# Mutating a minibinder against a UPF0175 family protein

The target was a UPF0175 family protein from the Cyanobacteriota/Melainabacteria group, possibly a single domain of it. The binder was a 63-residue miniprotein. Nothing was measured at the bench: every structure and outcome described here came from a computational model.

Target sequence: MKITLEIPDQLGLSSSPDELSKQFLLSHALILFKEGKISIGLAKDLAGIHIYDFMQICSKHGIPVINYSAEELESEIEAIRNHQL

Starting binder: MKRDFLFQLKDAKNEKEFEKEAKKLEKRIKKALAKVDPKLAEGFEAEQFKYGNGFYLFVTIYD

Co-folded model of the target and the binder:
Amino acid sequence: MKITLEIPDQLGLSSSPDELSKQFLLSHALILFKEGKISIGLAKDLAGIHIYDFMQICSKHGIPVINYSAEELESEIEAIRNHQL
Amino acid sequence: MKRDFLFQLKDAKNEKEFEKEAKKLEKRIKKALAKVDPKLAEGFEAEQFKYGNGFYLFVTIYD
């Protein structure tokens, strides 16, 4: 899906459209992740960066990265079975 | 559709223990997935990495 945006000139002073696009995607990914609406894997993919770099940015913005336990993962795997069956 | 999970391996004290514990967790995940669907167990991806003072396993399941 493609979208076209018009932005105020003040936001484009020192940045190319490509740089602004990357910054918008990163900012949106950070907000969605902070709100718990997307996983860290989707967030880093939306931002177009490696998970290491995404975690570093989260740390700089005070955004906690939620870790799973092995027990929580096993519960999620069982949910896949129940949803499909 | 894909699902992803991030684990911190808090019991690992060095890189050698990290590799050992990461492999144990990957094997446990594979076993759990095989009970659901053997294709999930063959197809999941795992990435081991260090960030700061922590050791992490990033797992992606494609269903």
């Amino acid at each position: 899906m493609k979208i076209t945006l018009e932005i105020p000139d003040q936001l484009g002073l020192s940045s190319s459209p490509d740089e602004l696009s990357k910054q918008f995607l990163l900012s949106h990914a950070l907000i969605l992740f902070k709100e718990g609406k997307i996983s860290i894997g989707l967030a880093k993919d939306l931002a177009g960066i490696h998970i290491y770099d995404f975690m570093q940015i989260c740390s700089k913005h005070g955004i906690p990265v939620i870790n799973y336990s092995a027990e929580e993962l096993e519960s999620e795997i069982e949910a896949i079975r129940n949803h499909q069956l | 559709m894909k699902r992803d999970f991030l684990f911190q391996l808090k019991d690992a004290k060095n890189e050698k223990e990290f590799e050992k514990e990461a492999k144990k967790l990957e094997k446990r995940i594979k076993k759990a997935l095989a009970k659901v669907d053997p294709k999930l167990a063959e197809g999941f991806e795992a990435e081991q990495f260090k960030y700061g003072n922590g050791f992490y396993l990033f797992v992606t399941i494609y269903d």

The site on the target included a helical patch around Ile40, Gly41, Ile51, Tyr52 and Met55, a loop carrying Asn67 and Tyr68, and a following helix bearing Leu73, Ile77 and Ile80. The binder's first strand paired with the loop, its sheet covered the patch, and its first helix lay against the following helix.

Each trial was built on the best design so far, called the baseline, and compared with it. Mutated residues always belong to the binder, and the residues they touch belong to the target.

## Trial 1: Ile29Thr

Ile29, in the binder's first helix, rested against target Leu73. With threonine there, predicted binding was improved, and the variant became the baseline.

Thr29 touched target Ile77 instead. Among other shifts, binder Gln8 gained a backbone hydrogen bond with target Tyr68. The smaller side chain may have let the helix settle in a way that extended the strand pairing.

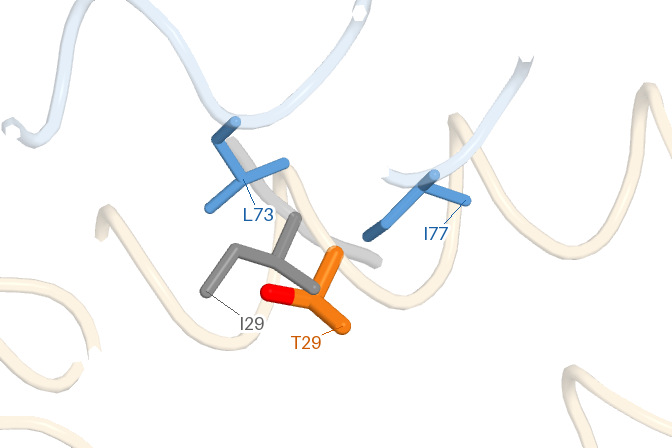
Ile29Thr beside target Leu73 and Ile77, with the old side chain in gray, the new one in orange and target residues in blue. Each close-up shows one of several predicted models, with close polar atoms joined by dashes; the text counts only contacts that most of the models share.

## Trial 2: Thr29Glu/Leu33Phe/Glu47Asp

Thr29 and Leu33 both met target Ile77, while Glu47, on the second strand, hydrogen-bonded to target His50. The result was a large predicted loss.

The model could no longer place the binder reliably. A charge and a bulky ring beside nonpolar Ile77 are plausible causes, as is aspartate's shorter reach, but their effects could not be separated.

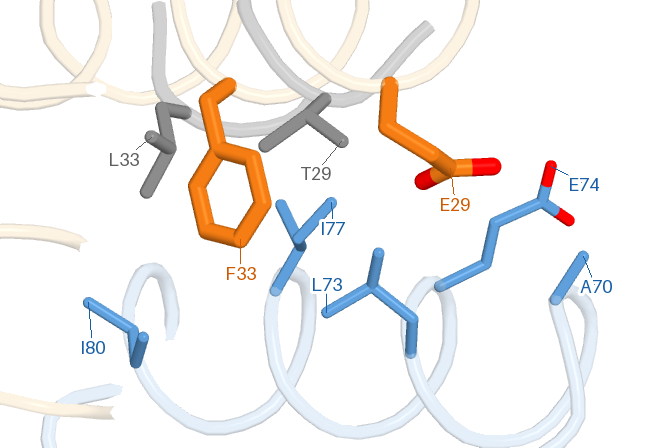
Thr29Glu and Leu33Phe near target Leu73, Glu74, Ile77 and Ile80.

## Trial 3: Gln8Glu/Phe49Arg/Phe58Trp

Gln8 made backbone hydrogen bonds with target Tyr68 and Ala70. On the sheet, Phe49 covered target Ile51 and Met55, and Phe58 lay against Gly41, Lys44 and Ile51. This variant was a far poorer predicted binder.

No dependable complex emerged. Burying arginine against a hydrophobic patch would be costly, although the other mutations may have contributed.

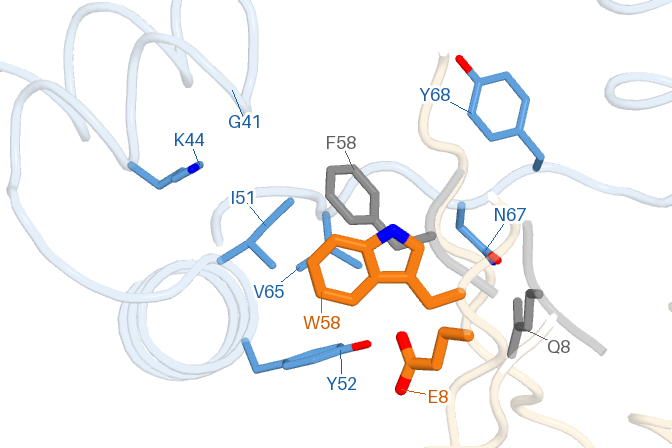
Phe58Trp and Gln8Glu with target residues including Gly41, Lys44, Ile51 and Tyr68.

## Trial 4: Tyr56Trp

Tyr56, on the third strand, leaned on target Met55. Tryptophan was predicted to impair binding, so the baseline stood.

Trp56 still touched Met55, but binder Gln8 lost its backbone bond to target Tyr68, and binder Lys2 came near the like-charged target Lys44. In this background, the larger ring may have nudged the sheet out of position.

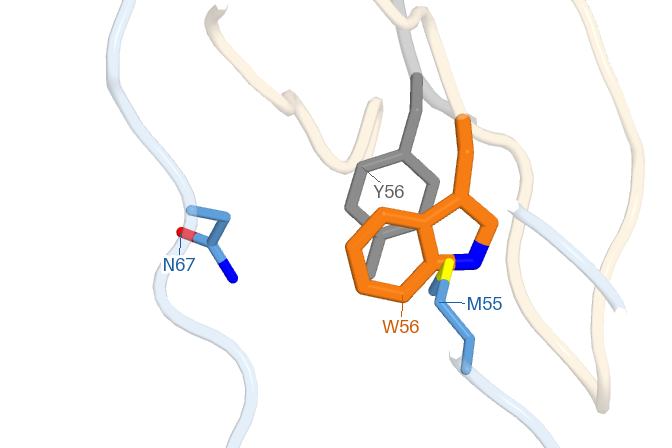
Tyr56Trp next to target Met55 and Asn67.

## Trial 5: Lys2Asn/Phe7Trp/Phe49Trp

Lys2 formed a salt bridge with target Asp45, Phe7 touched Tyr68 and Leu73, and Phe49 sat on Ile51 and Met55. Predicted binding was sharply reduced.

The binder's position became too uncertain to assign contacts. Asparagine cannot form a salt bridge, and the tryptophans may have crowded the interface, but no single cause was isolated.

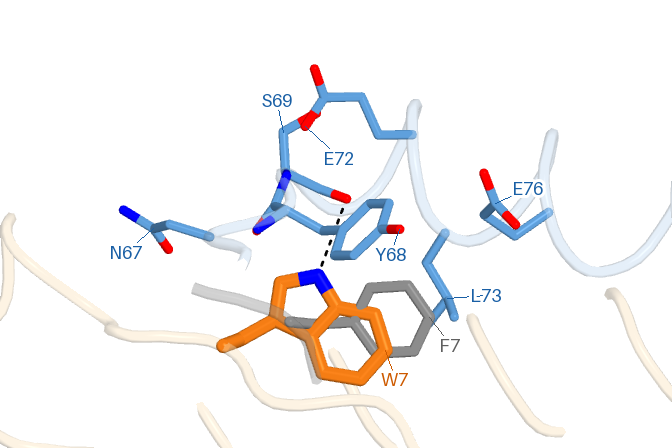
Phe7Trp among target Tyr68, Ser69, Leu73 and their neighbours.

## Trial 6: Asp4Pro/Lys35Val/Phe49Tyr

Asp4 hydrogen-bonded to target Ser39 and the backbone of Gly41. Lys35 made a backbone hydrogen bond to target Arg81, and Phe49 contacted Ile51 and Met55. By the model, this variant was much less likely to bind.

It had no trustworthy binding mode. Proline is a reasonable suspect, since it lacks aspartate's hydrogen-bonding side chain and tends to distort strands, but it was not tested alone.

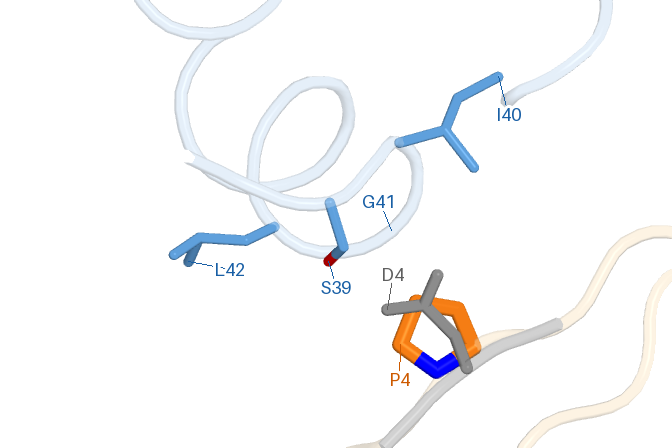
Asp4Pro, with the variant laid onto the baseline's pose, near target Ser39, Ile40, Gly41 and Leu42.

## Trial 7: Phe7Val/Tyr51Val/Tyr56Trp

Phe7 touched target Tyr68 and Leu73. Binder Tyr51 contacted target Tyr52, Met55 and Gln56 and hydrogen-bonded to the Met55 backbone, while binder Tyr56 also met Met55. Together the mutations gave a predicted gain, and all three entered the baseline.

Val7 kept its predecessor's partners and added target Ser69, Val51 stayed against Tyr52 and Met55, and Trp56 reached Asn67 as well as Met55. Tyr56Trp alone had been unfavorable, so the valines may have either made room for it or outweighed its cost.

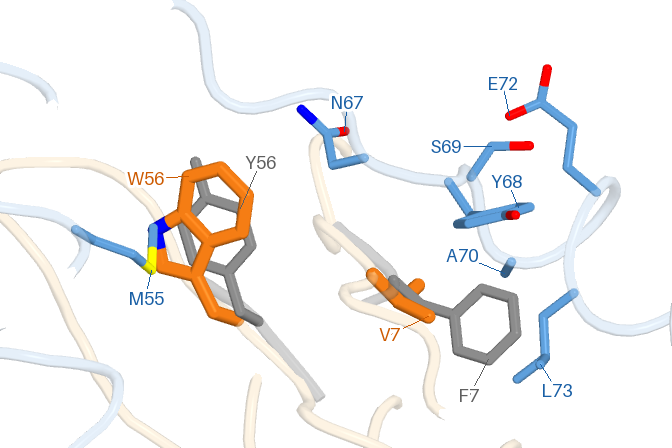
Phe7Val and Tyr56Trp with target residues including Met55, Asn67, Tyr68 and Leu73.

## Trial 8: Lys10Pro

Lys10 sat in a loop with no lasting target contact. Predicted binding was essentially unchanged, and the mutation was not kept.

Pro10 found no steady partner either. Contacts along the binder's first helix were reshuffled, with Ala32 and Val36 replacing Thr29 against target Ile77, apparently without net benefit.

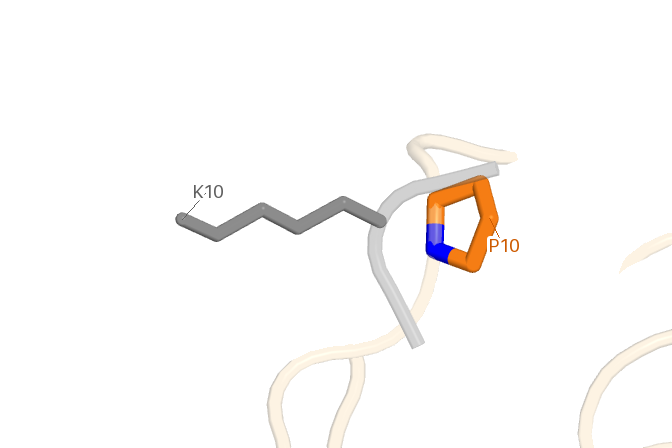
Lys10Pro, with no target residue close enough to be drawn.

## Trial 9: Met1Ser

Met1, at the binder's amino terminus, did not consistently touch the target. The serine variant was a better predicted binder and became the baseline.

Ser1 made no persistent contact, and none changed elsewhere. The contacts did not explain this result.

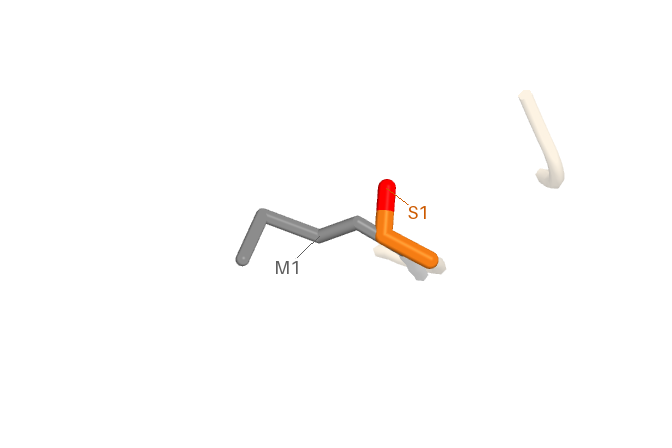
Met1Ser, with no target residue near enough to show.

## Trial 10: Gln8Glu/Ala34Leu/Asn53Asp

Gln8 paired with target Tyr68 through its backbone, whereas Ala34 in the first helix and Asn53 in a loop had no regular partners. The combination left predicted binding about the same and was set aside.

Glu8 preserved the backbone bond, and the other two stayed out of contact. This tolerance suggests that the loss in trial 3 owed more to the mutations at binder positions 49 and 58.

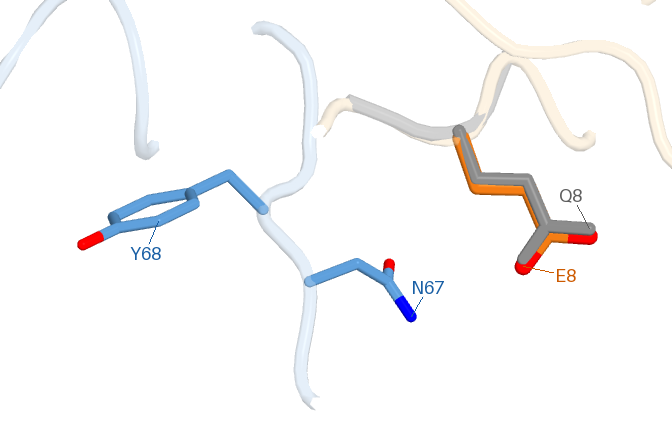
Gln8Glu alongside target Asn67 and Tyr68.

## Trial 11: Leu6Phe

Leu6, on the first strand, nestled among target Ile40, Met55 and Asn67 while its backbone paired with Tyr68. Phenylalanine was predicted to impair binding severely.

Phe6 retained the backbone bond and the Met55 contact, but traded Ile40 and Asn67 for target Val65. Both side chains are hydrophobic, so shape was the likely problem: a broad, flat ring may not fit where branched leucine did.

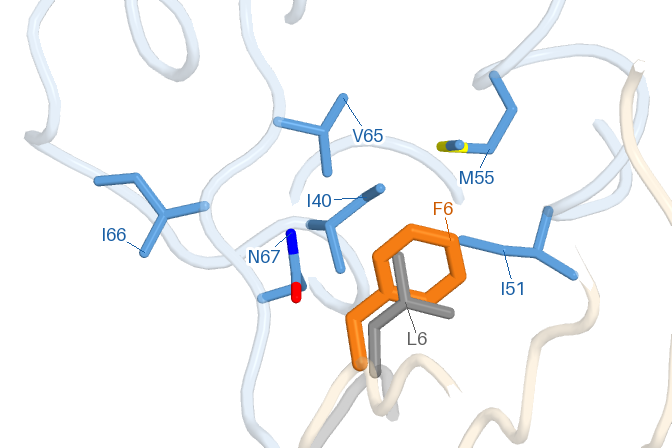
Leu6Phe amid target Ile40, Met55, Val65, Asn67 and nearby residues.

## Trial 12: Leu6Val/Leu33Phe/Phe49Ala

Leu6 touched target Ile40, Met55 and Asn67, Leu33 met Ile77, and Phe49 spanned Ile51, Tyr52 and Met55. A large predicted loss followed.

Val6 kept its backbone bond, but its side chain reached only Ile40. Ala49 made no steady contact, while binder Phe33 still met Ile77. The salt bridge from binder Lys2 and the bond from binder Asp4 to target Ser39 also disappeared. Shrinking positions 6 and 49 probably left the hydrophobic patch underfilled, though neither mutation was isolated.

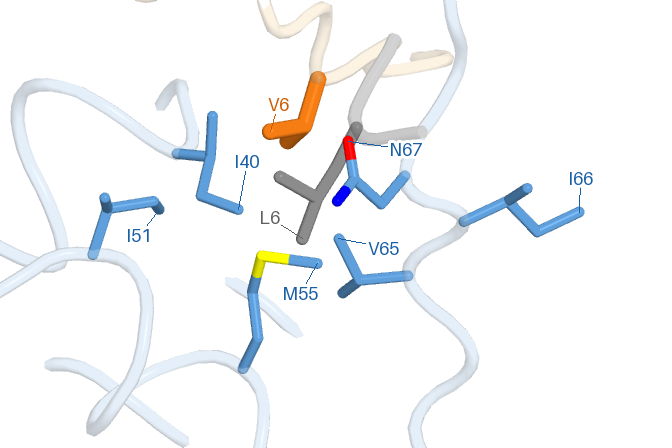
Leu6Val facing target residues including Ile40, Met55 and Asn67.

## Trial 13: Pro38Lys

Pro38, in the binder's second helix, had no stable contact with the target. The variant was about as likely to bind, by the model, and the baseline stayed.

Lys38 also lacked a target partner, which probably explains why its charge mattered little.

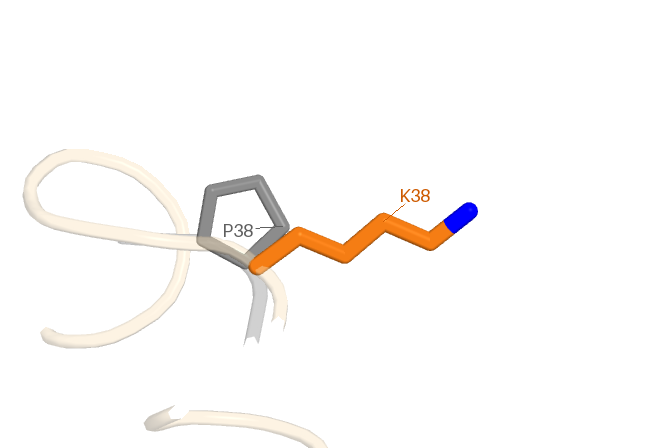
Pro38Lys, with no target residue within drawing range.

## Trial 14: Asp4Asn

Asp4 lay against target Gly41, hydrogen-bonding to its backbone and to Ser39. With asparagine, predicted binding was reduced.

Asn4 still touched Gly41 but lost those hydrogen bonds, and binder Phe58 slipped off Gly41. A target helix begins here, and exposed backbone NH groups at a helix start often favor a negatively charged acceptor. That may be why a neutral amide of similar size was an inadequate substitute.

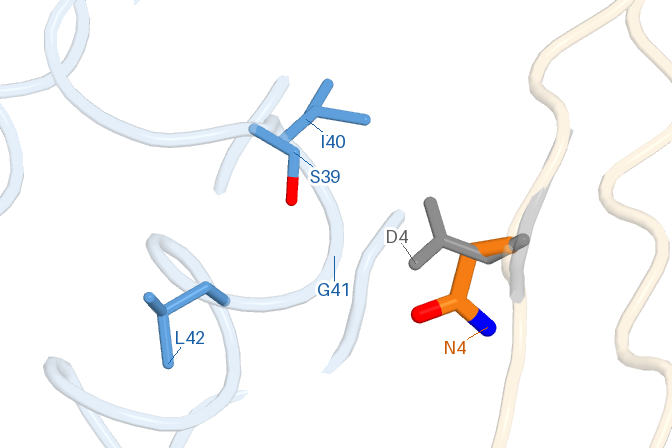
Asp4Asn beside target Ser39, Ile40, Gly41 and Leu42.

## Trial 15: Leu25Asn/Lys50Leu/Phe58Gln

Leu25, in the first helix, pressed against target Ala70, Leu73 and Glu74. Lys50 only grazed target Tyr52, and Phe58 covered Gly41, Lys44 and Ile51. These mutations produced a much poorer predicted binder.

Asn25 merely brushed Ala70 and Leu73, Gln58 kept only Ile51, and Leu50 remained marginal. The likeliest explanation is the loss of nonpolar packing at positions 25 and 58, in unknown shares.

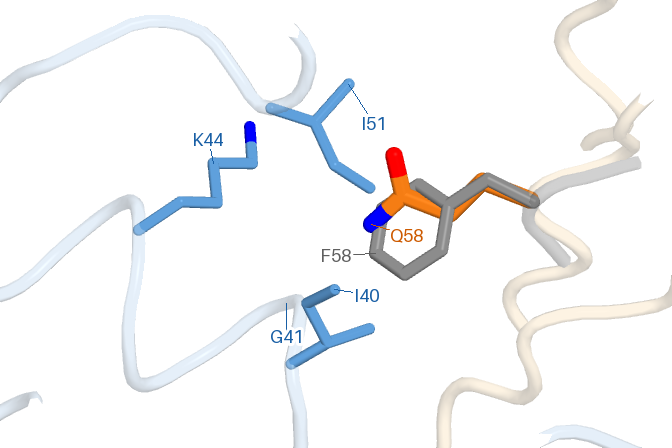
Phe58Gln opposite target Ile40, Gly41, Lys44 and Ile51.

## Trial 16: Phe5Tyr

Phe5, on the first strand, contacted target Tyr68, Leu73 and Glu76. There was no clear predicted gain or loss, and phenylalanine was retained.

Tyr5 touched the same residues. The ring apparently did the work, while the added hydroxyl was simply accommodated.

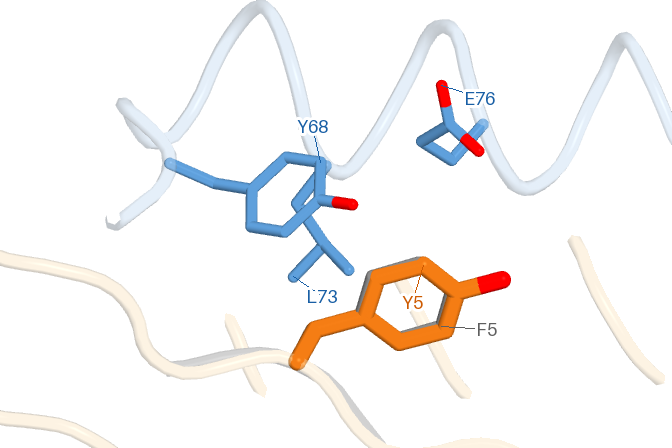
Phe5Tyr against target Tyr68, Leu73 and Glu76.

## Trial 17: Gln8Asn

Gln8 held target Tyr68 through a backbone hydrogen bond. Shortening it to asparagine left predicted binding practically unchanged, so the baseline remained.

Asn8 made the same bond, as Glu8 had. A main-chain interaction would be expected to tolerate such side-chain swaps.

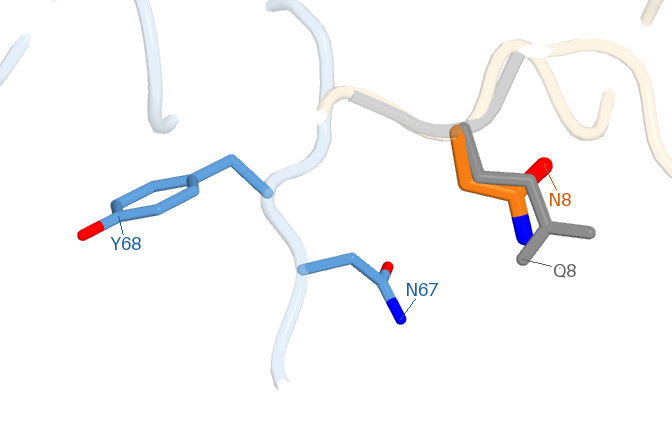
Gln8Asn near target Asn67 and Tyr68.

## Trial 18: Leu6Phe/Leu33Tyr/Phe58Lys

Leu6 sat among target Ile40, Met55 and Asn67, Leu33 rested on Ile77, and Phe58 touched Gly41, Lys44 and Ile51. Predicted binding was greatly reduced.

The model settled on no convincing arrangement. Leu6Phe had caused a large predicted loss alone and could have been sufficient here. Placing binder Lys58 near target Lys44 may have added repulsion.

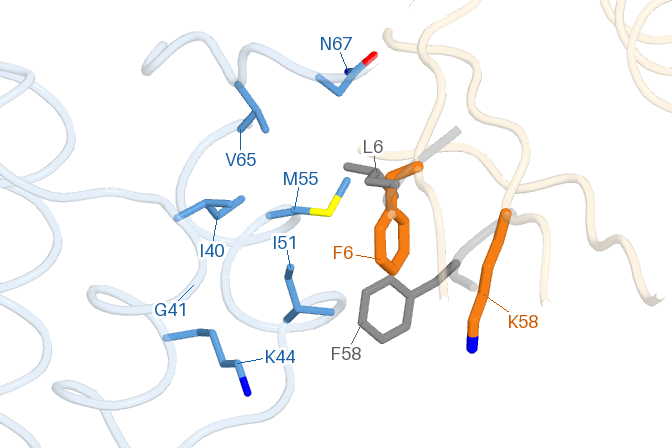
Leu6Phe and Phe58Lys with target residues including Ile40, Lys44, Ile51 and Met55.

## Trial 19: Phe58Trp

Phe58, on the third strand, lay across target Gly41, Lys44 and Ile51. Tryptophan made the design less likely to bind, by the model, and was not adopted.

Trp58 kept those partners, but binder Gln8 lost its backbone bond with target Tyr68, and binder Glu47 its hydrogen bond to target His50. The larger ring may have shifted the sheet, at a cost that new packing elsewhere did not repay.

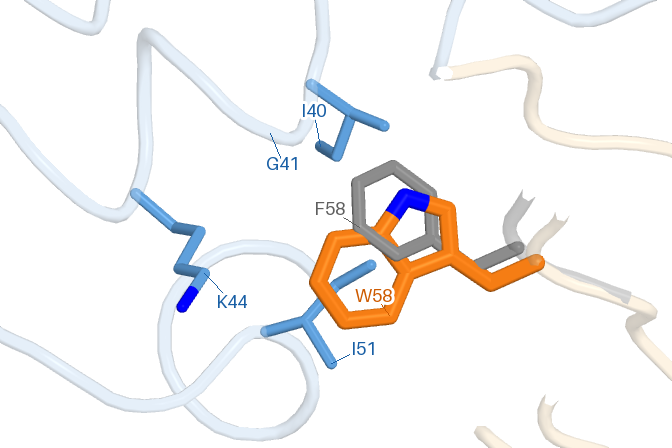
Phe58Trp over target Ile40, Gly41, Lys44 and Ile51.

## The final design

The best design was the one from trial 9, carrying Met1Ser/Phe7Val/Ile29Thr/Tyr51Val/Tyr56Trp. It was a far better predicted binder than the starting design, and its interface was modelled with confidence.

Final binder: SKRDFLVQLKDAKNEKEFEKEAKKLEKRTKKALAKVDPKLAEGFEAEQFKVGNGFWLFVTIYD

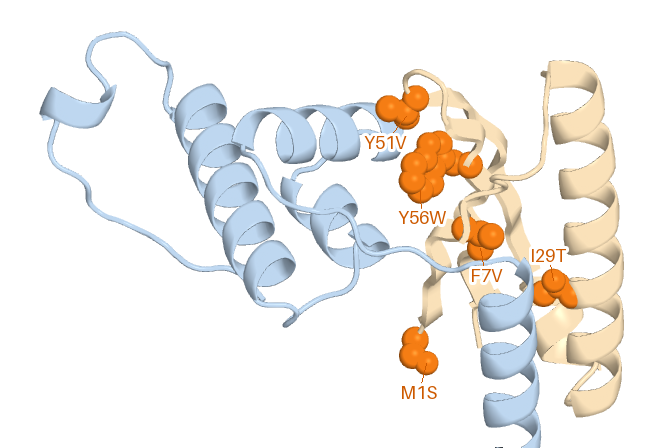
The whole final complex, with the target in pale blue, the binder in pale orange and the side chains that differ from the start as orange spheres.

## What this target wants from a binder

The predictions favored a strand paired with the backbone of target Tyr68, supported by closely fitted hydrophobic side chains. Binder Leu6 suited the space among target Ile40, Met55 and Asn67, and binder Phe58 suited the surface over Gly41, Lys44 and Ile51. Binder Phe49 covered target Ile51, Tyr52 and Met55. Every variant replacing it fared far worse, although all carried other mutations. Among polar contacts, the clearest preference was for binder Asp4 beside target Ser39 and Gly41.

Against the target helix bearing Leu73 and Ile77, the best design kept binder Leu25 and Leu33, and threonine was preferred to isoleucine at 29. Either phenylalanine or tyrosine served at binder position 5, and position 8 accepted several polar side chains. Binder Val7, Val51 and Trp56 were supported only as a set, and the predicted benefit of Ser1 remained unexplained.

The predictions argued against enlarging binder positions 6 or 58, neutralizing Asp4, or introducing Trp56 alone. Less directly, they also disfavored small, polar or charged replacements for the side chains covering the target's hydrophobic patch.